Scientist: This site on the AP complex sigma subunit mixes charged side chains, exposed loop backbone and greasy helical residues. How does a nanobody satisfy all three, when burying a polar group without a partner costs energy? Here are the sequences.

Target: MLKFILLVNKQGQTRLAQYYEHPEHDRVSVERDIIRKCLAREDNQCSFLEYKNFKLVYRRYASLYFIVGVDHTENELAILELIHNIVETYDKYFDKVCELDIMFNLDKAYMILEEMVMNGRIVEMNQNRILLPIRVMDQATQ

Starting nanobody: QVQLVESGGGLVQAEGSLRLSCLVSGDIFSIAKLGWYRQAPGKQREFVARIYSEDDPYYADSVRGRFTISKDNSKKTLYLQMGSLQPEDTAVYYCRLLYRGDYWGQGTQVTVSS

A model of the two together, with the target as the first chain:
Amino acid sequence: MLKFILLVNKQGQTRLAQYYEHPEHDRVSVERDIIRKCLAREDNQCSFLEYKNFKLVYRRYASLYFIVGVDHTENELAILELIHNIVETYDKYFDKVCELDIMFNLDKAYMILEEMVMNGRIVEMNQNRILLPIRVMDQATQ
Amino acid sequence: QVQLVESGGGLVQAEGSLRLSCLVSGDIFSIAKLGWYRQAPGKQREFVARIYSEDDPYYADSVRGRFTISKDNSKKTLYLQMGSLQPEDTAVYYCRLLYRGDYWGQGTQVTVSS
């Protein structure tokens, strides 16, 4: 099961945080430590690391780091594919996503993730099906 | 507030070149997401290219390899160098700036004759 998804800029500032588990003590401290560890790694290092009792899978894409926390039941390669699909879906919606798109359209960024992942489980990976309800909503509010 | 003024459009022969410019008023130019869009007669406005602060340009498939987006922060000017132009590139070209607001220029006409 997924524990969380974080989108973080190159300076370590969180632009989006989605948690699927009940918050633990010191969530702010744990999040800061996770961000520091992921951002300190070299580009040629493995995108997986152990953290306490769970796993981290992360990728840098342009101005953003995508950091996903998962339990030990999850396949890390499947999570890399999820990150890739999130990036491609955001690119399709935002015309090549950057951190400003997330900052100023946080509601849409969350809606896209909610179509893909529900209660820590991947529920949709088809980009057209993910984006359809959001585009319909955009037209209705225009 | 923020104003965007496109220039450099015109009539050009197929296989020709043009350079579009977008002059931006305001102090957010260097940190904003900047882009070019176009609208051909009878069609929806479509994405052409964008650039963000990392000098990391991105292009629509239809223009990749022929167009180059760039910017000059000191002149607050965004550029689109268009090469190998085809009649299908005929459109009104718009400059876009995204920061807190979403700002568009008035457009400049590009016409490519065969």

Colleague: The structures, and every judgment of whether binding rises, falls or holds, are computed rather than measured. Numbering is sequential along each chain, not by an antibody scheme.

Initially, binder K33 hydrogen-bonds to the backbone of target F94, D95 and K96 and forms a salt bridge with D101. Binder Y37 and F47 meet target D95, while binder R50 and Y58 meet target K96. Binder Y52 lies against target S63, C98 and L100 and hydrogen-bonds to E99.

Scientist: Should Y to M at position 99 with R to L at position 100 bind worse than this reference?

Colleague: Yes, it is predicted to bind worse. In CDR3, binder Y99 touches target L100, and binder R100 touches target F104. The methionine reaches both, and the leucine meets target Y93, F94 and N105. But the binder shifts, and its Y37 and F47 lose contacts with target D95. The added hydrophobic contact apparently fails to compensate.

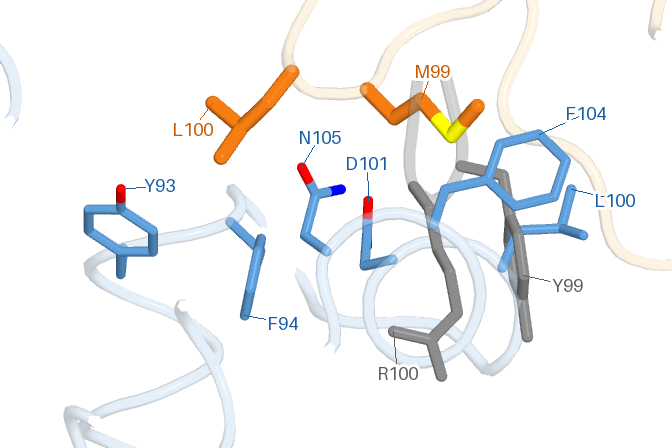
Y to M at position 99 and R to L at position 100 near target F94, L100 and F104, with old side chains gray, new ones orange and target residues blue. Each close-up shows one of several predicted models, with close polar atoms joined by dashes; some don't hold up in repeat predictions, and the text doesn't count them.

Scientist: Predict how K to E at position 33 with E to L at position 54 affects complex formation.

Colleague: It is predicted to be strongly disfavoured, with no reliable pose. Binder E54 has no steady contact here, but K33 in CDR1 donates hydrogen bonds to the target's backbone and pairs with its D101. Glutamate can do neither, a plausible cause, though the two mutations aren't separated.

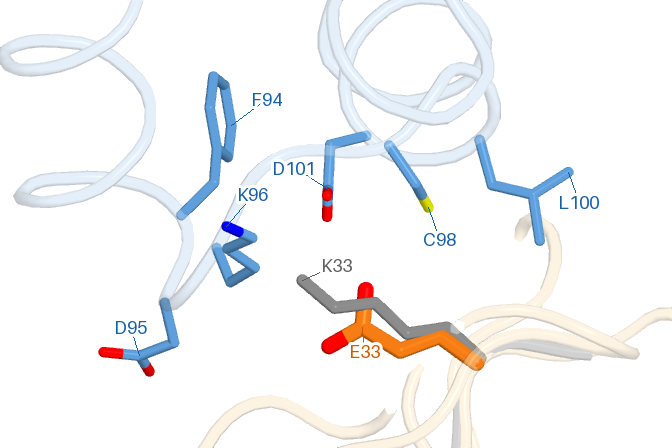
K to E at position 33, overlaid on the earlier pose near target F94, D95, K96 and D101.

Scientist: Will Y to G at position 58 let the binder engage more strongly?

Colleague: No, far less strongly, the prediction says. The CDR2 tyrosine rests against target K96, and with glycine no convincing complex emerges. In this setting, the ring may be needed to cover the lysine's hydrocarbon stem or support its own loop.

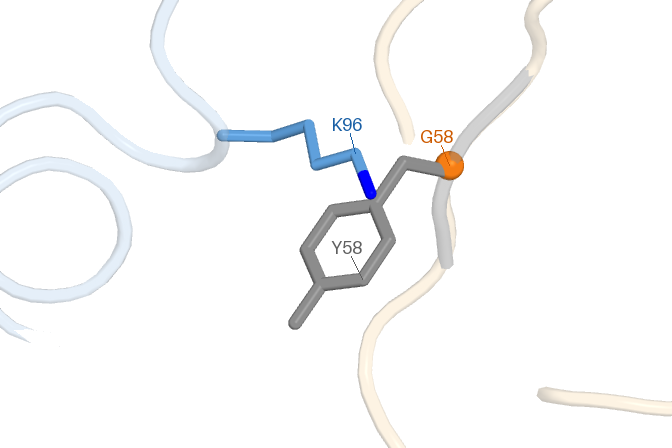
Y to G at position 58, overlaid on the earlier pose beside target K96.

Scientist: Is S to D at position 53 an upgrade or a downgrade?

Colleague: A large predicted upgrade, and it becomes the reference. The serine has no steady partner, whereas aspartate forms a salt bridge with target K10. Binder R50 also gains a hydrogen bond to the backbone of target V97, and binder D55 now touches target A62 and bonds to the backbone of S63. The acid seems to help seat CDR2 as a whole.

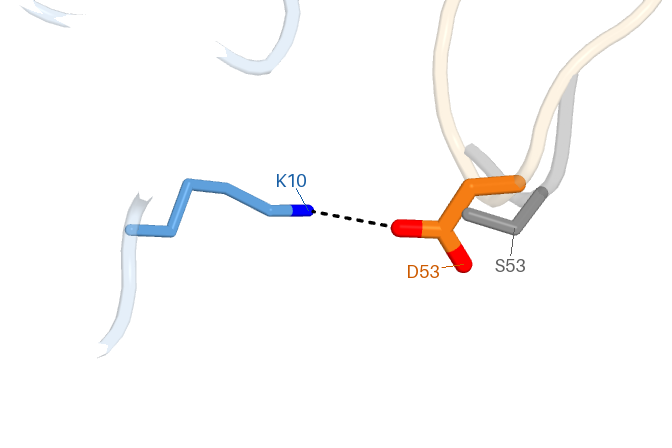
S to D at position 53, with target K10.

Scientist: Verdict on Y to E at position 52 with D to Q at position 53?

Colleague: Highly detrimental in the prediction, with no dependable pose. Glutamine lacks the charge that pairs with target K10. Glutamate replaces a ring lying across target S63, C98, E99 and L100, and could repel E99. Either might be responsible.

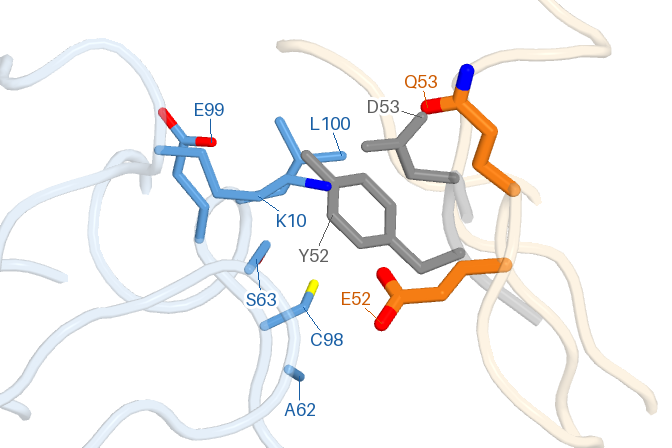
Y to E at position 52 and D to Q at position 53, with target K10, S63, C98, E99 and L100.

Scientist: Should Y to E at position 52 with Y to R at position 99 bind worse than the reference?

Colleague: Yes, far worse is expected, again without a credible pose. The binder loses the same ring at 52, plus the one covering target L100 and F104. Charges probably suit those greasy surfaces poorly, but neither mutation is tested alone.

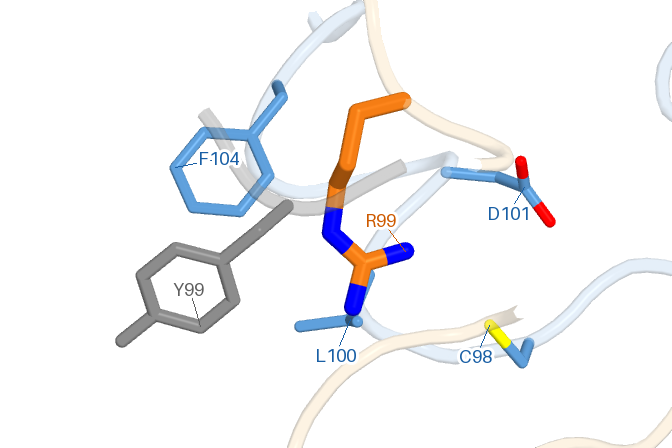
Y to R at position 99, overlaid on the earlier pose near target L100 and F104.

Scientist: What does D to W at position 55 do to complex formation?

Colleague: It is predicted to be heavily disfavoured. The aspartate fits against target A62 and S63 and accepts a backbone hydrogen bond. Tryptophan only grazes target R60, and a salt bridge the reference makes between binder E54 and target K10 disappears. The bulky, uncharged ring seems a poor match for this basic corner.

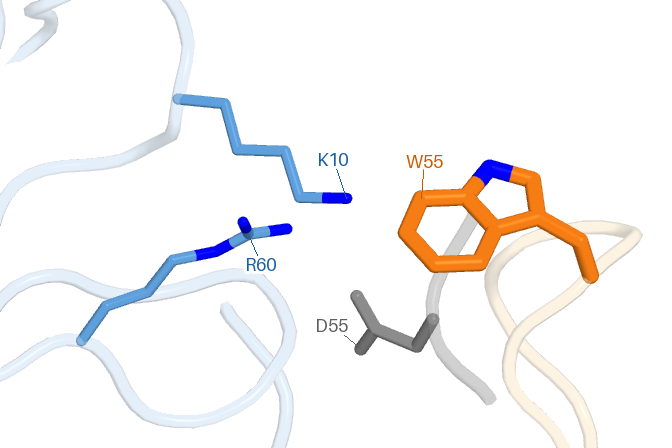
D to W at position 55, with the old binder overlaid on the new pose near target K10 and R60.

Scientist: Will R to D at position 50 with D to N at position 55 strengthen engagement?

Colleague: No, predicted binding is far weaker, and no pose is trustworthy. Binder R50 donates hydrogen bonds to the backbone of target K96 and V97, which aspartate cannot do. Asparagine keeps the shape at 55, beside target A62 and S63, but drops the charge. Their shares of the loss are unknown.

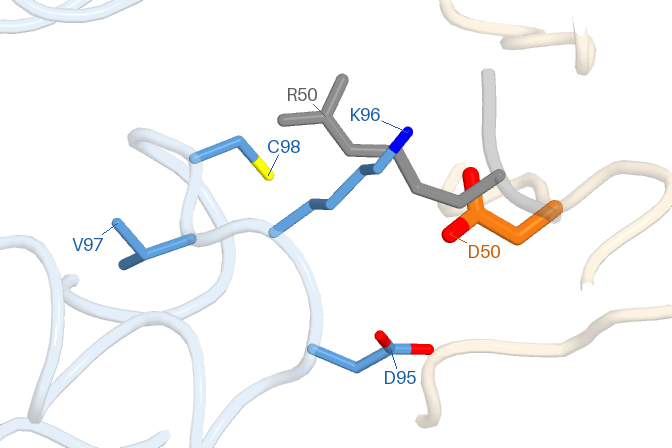
R to D at position 50, with target D95, K96, V97 and C98.

Scientist: Upgrade or downgrade for D to L at position 55 with Y to V at position 99?

Colleague: A steep predicted downgrade, with no well-defined complex. Leucine's side chain cannot hydrogen-bond to target S63, and valine may be too short to cover target L100 and F104. Both could contribute.

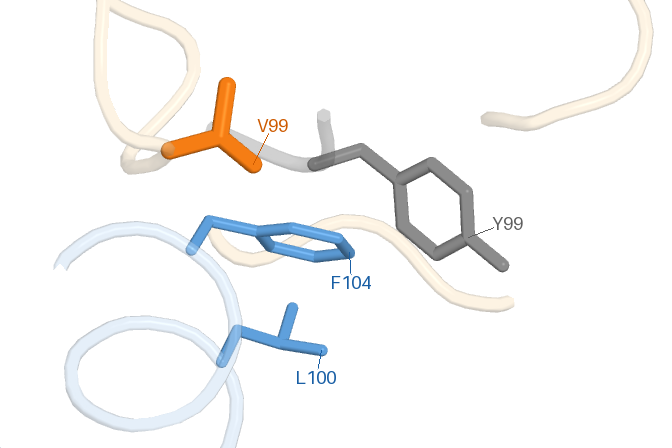
Y to V at position 99, overlaid on the earlier pose near target L100 and F104.

Scientist: Verdict on D to E at position 55 with R to N at position 96?

Colleague: Predicted to be very detrimental. The longer acid trades target A62 and S63 for salt bridges with K10 and R60. However, binder R96 in CDR3 pairs with target D95, and asparagine finds no steady partner. Binder R50 also swaps its backbone bonds to target K96 and V97 for one to D95. The new bridges apparently don't cover the losses.

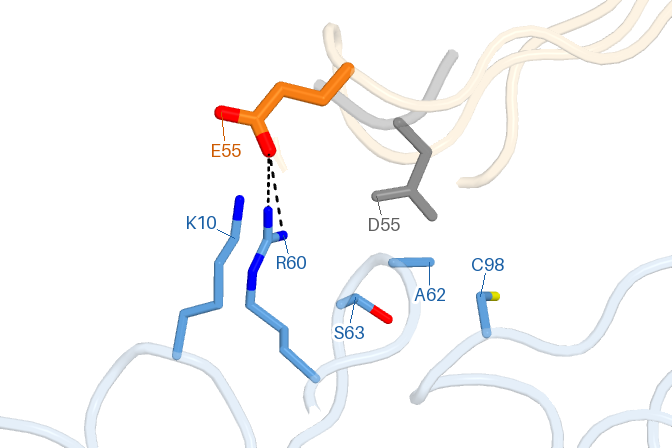
D to E at position 55, with target K10, R60, A62 and S63.

Scientist: Should I to T at position 28 bind worse than the reference?

Colleague: Yes, far worse by prediction. Neither side chain at this CDR1 position steadily touches the target, yet binder E54 loses target K10, and binder D55 loses target A62 and S63. Direct contacts don't explain it, though the isoleucine may support the loops' shape.

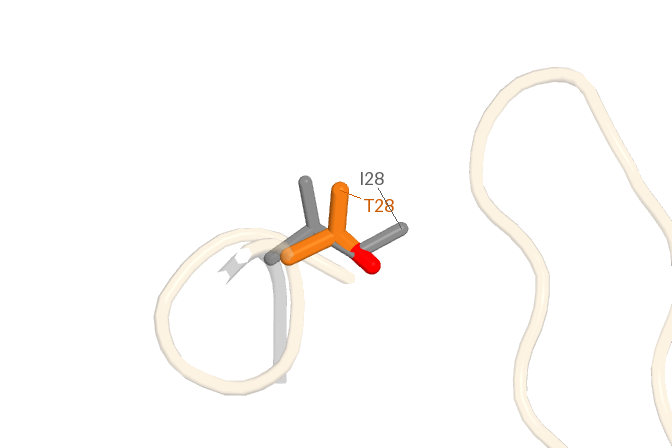
I to T at position 28, with no target residue close enough to draw.

Scientist: Predict the effect of P to I at position 57 on complex formation.

Colleague: It is predicted to be disfavoured. Neither residue makes steady target contact, but removing proline may loosen CDR2. Binder D55 gains a salt bridge with target K10, while binder K33 loses its hydrogen bonds to the backbone of target F94, D95 and K96, which seems a poor exchange.

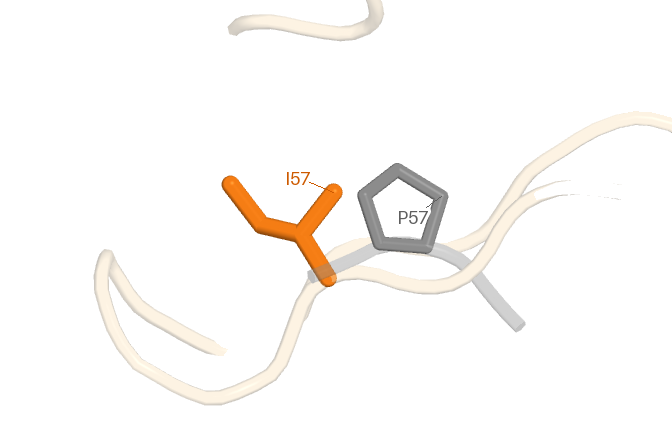
P to I at position 57, with no target residue near enough to show.

Scientist: Will R to A at position 100 make the binder engage more strongly?

Colleague: No, about as strongly in the prediction, so the reference stays. Alanine still touches target F104, suggesting that arginine's charged tip is dispensable. The bridge from binder D53 to target K10 also drops out, so that pair alone may not account for the earlier gain.

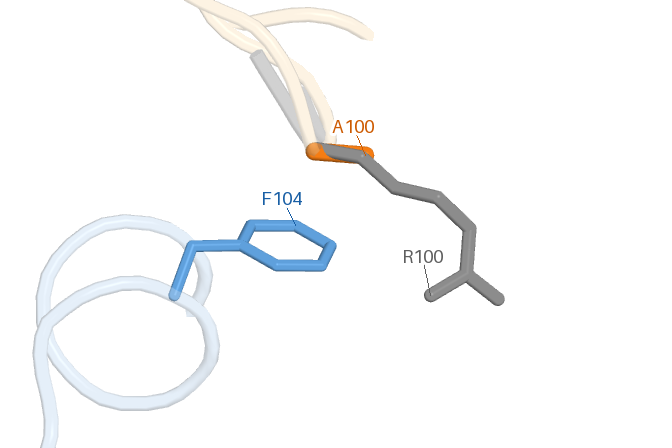
R to A at position 100, beside target F104.

Scientist: Is D to F at position 55 an upgrade or a downgrade?

Colleague: A predicted downgrade, though milder than with tryptophan. Phenylalanine keeps contact with target A62 and S63 but not the hydrogen bond, and binder D53 and E54 both lose target K10. Filling the space seems no substitute for the acid's polar interactions.

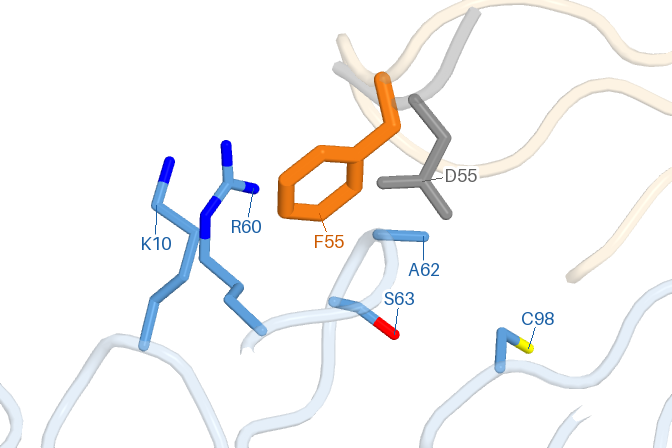
D to F at position 55, with target K10, R60, A62 and S63.

Scientist: Verdict on P to I at position 57 with Y to G at position 58?

Colleague: Predicted to be beneficial, and it becomes the reference. Binder I57 has no steady contact and G58 only brushes target K96, but framework F47 now rests against that lysine. Binder D55 leaves target A62 and S63 to form salt bridges with K10 and R60, while binder E54 releases K10.

Each mutation is unfavourable alone, although the glycine is tested singly only without binder D53. Together they may let CDR2 settle differently.

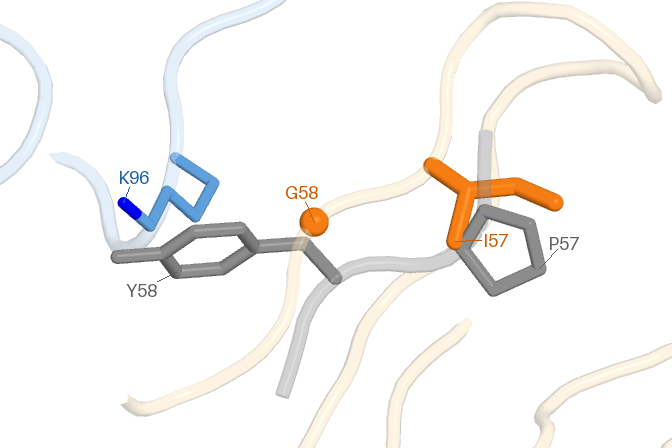
P to I at position 57 and Y to G at position 58, with target K96.

Scientist: Which design comes out best overall?

Colleague: That one, carrying S to D at position 53, P to I at position 57 and Y to G at position 58. It is predicted to bind far better than the start, with a confidently modelled interface.

Its sequence: QVQLVESGGGLVQAEGSLRLSCLVSGDIFSIAKLGWYRQAPGKQREFVARIYDEDDIGYADSVRGRFTISKDNSKKTLYLQMGSLQPEDTAVYYCRLLYRGDYWGQGTQVTVSS

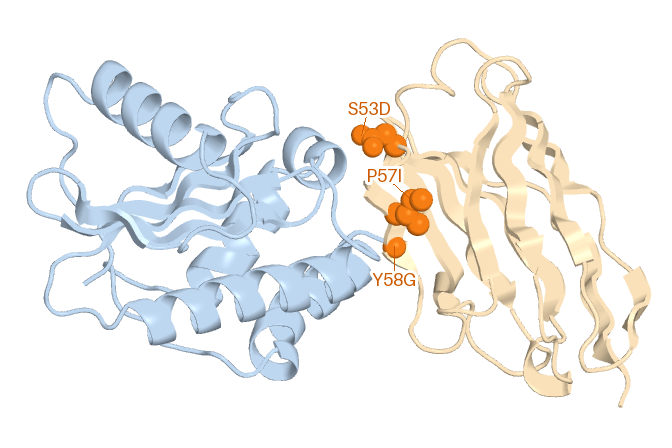
The whole final complex, with the target pale blue, the binder pale orange and side chains that differ from the start as orange spheres.

Scientist: So what does this target want from a binder?

Colleague: The predictions favour acids at binder positions 53 and 55, facing target K10 and R60, with binder D56 hydrogen-bonding to target S63. They favour basic donors, binder K33 and R50, for the target backbone from F94 to V97, and binder Y37 and R96 for target D95. Aromatic rings suit the rest: binder F47 against target K96, binder Y52 across target C98 to L100, and binder Y99 over target L100 and F104. Many of these assignments rest on contacts or paired mutations. Binder position 100 tolerates a small side chain.

They argue against acids at binder positions 33, 50 and 52, bulky rings at 55, and threonine in place of I28. They also caution against judging positions 57 and 58 separately, or valuing a new salt bridge without asking which backbone hydrogen bonds it costs.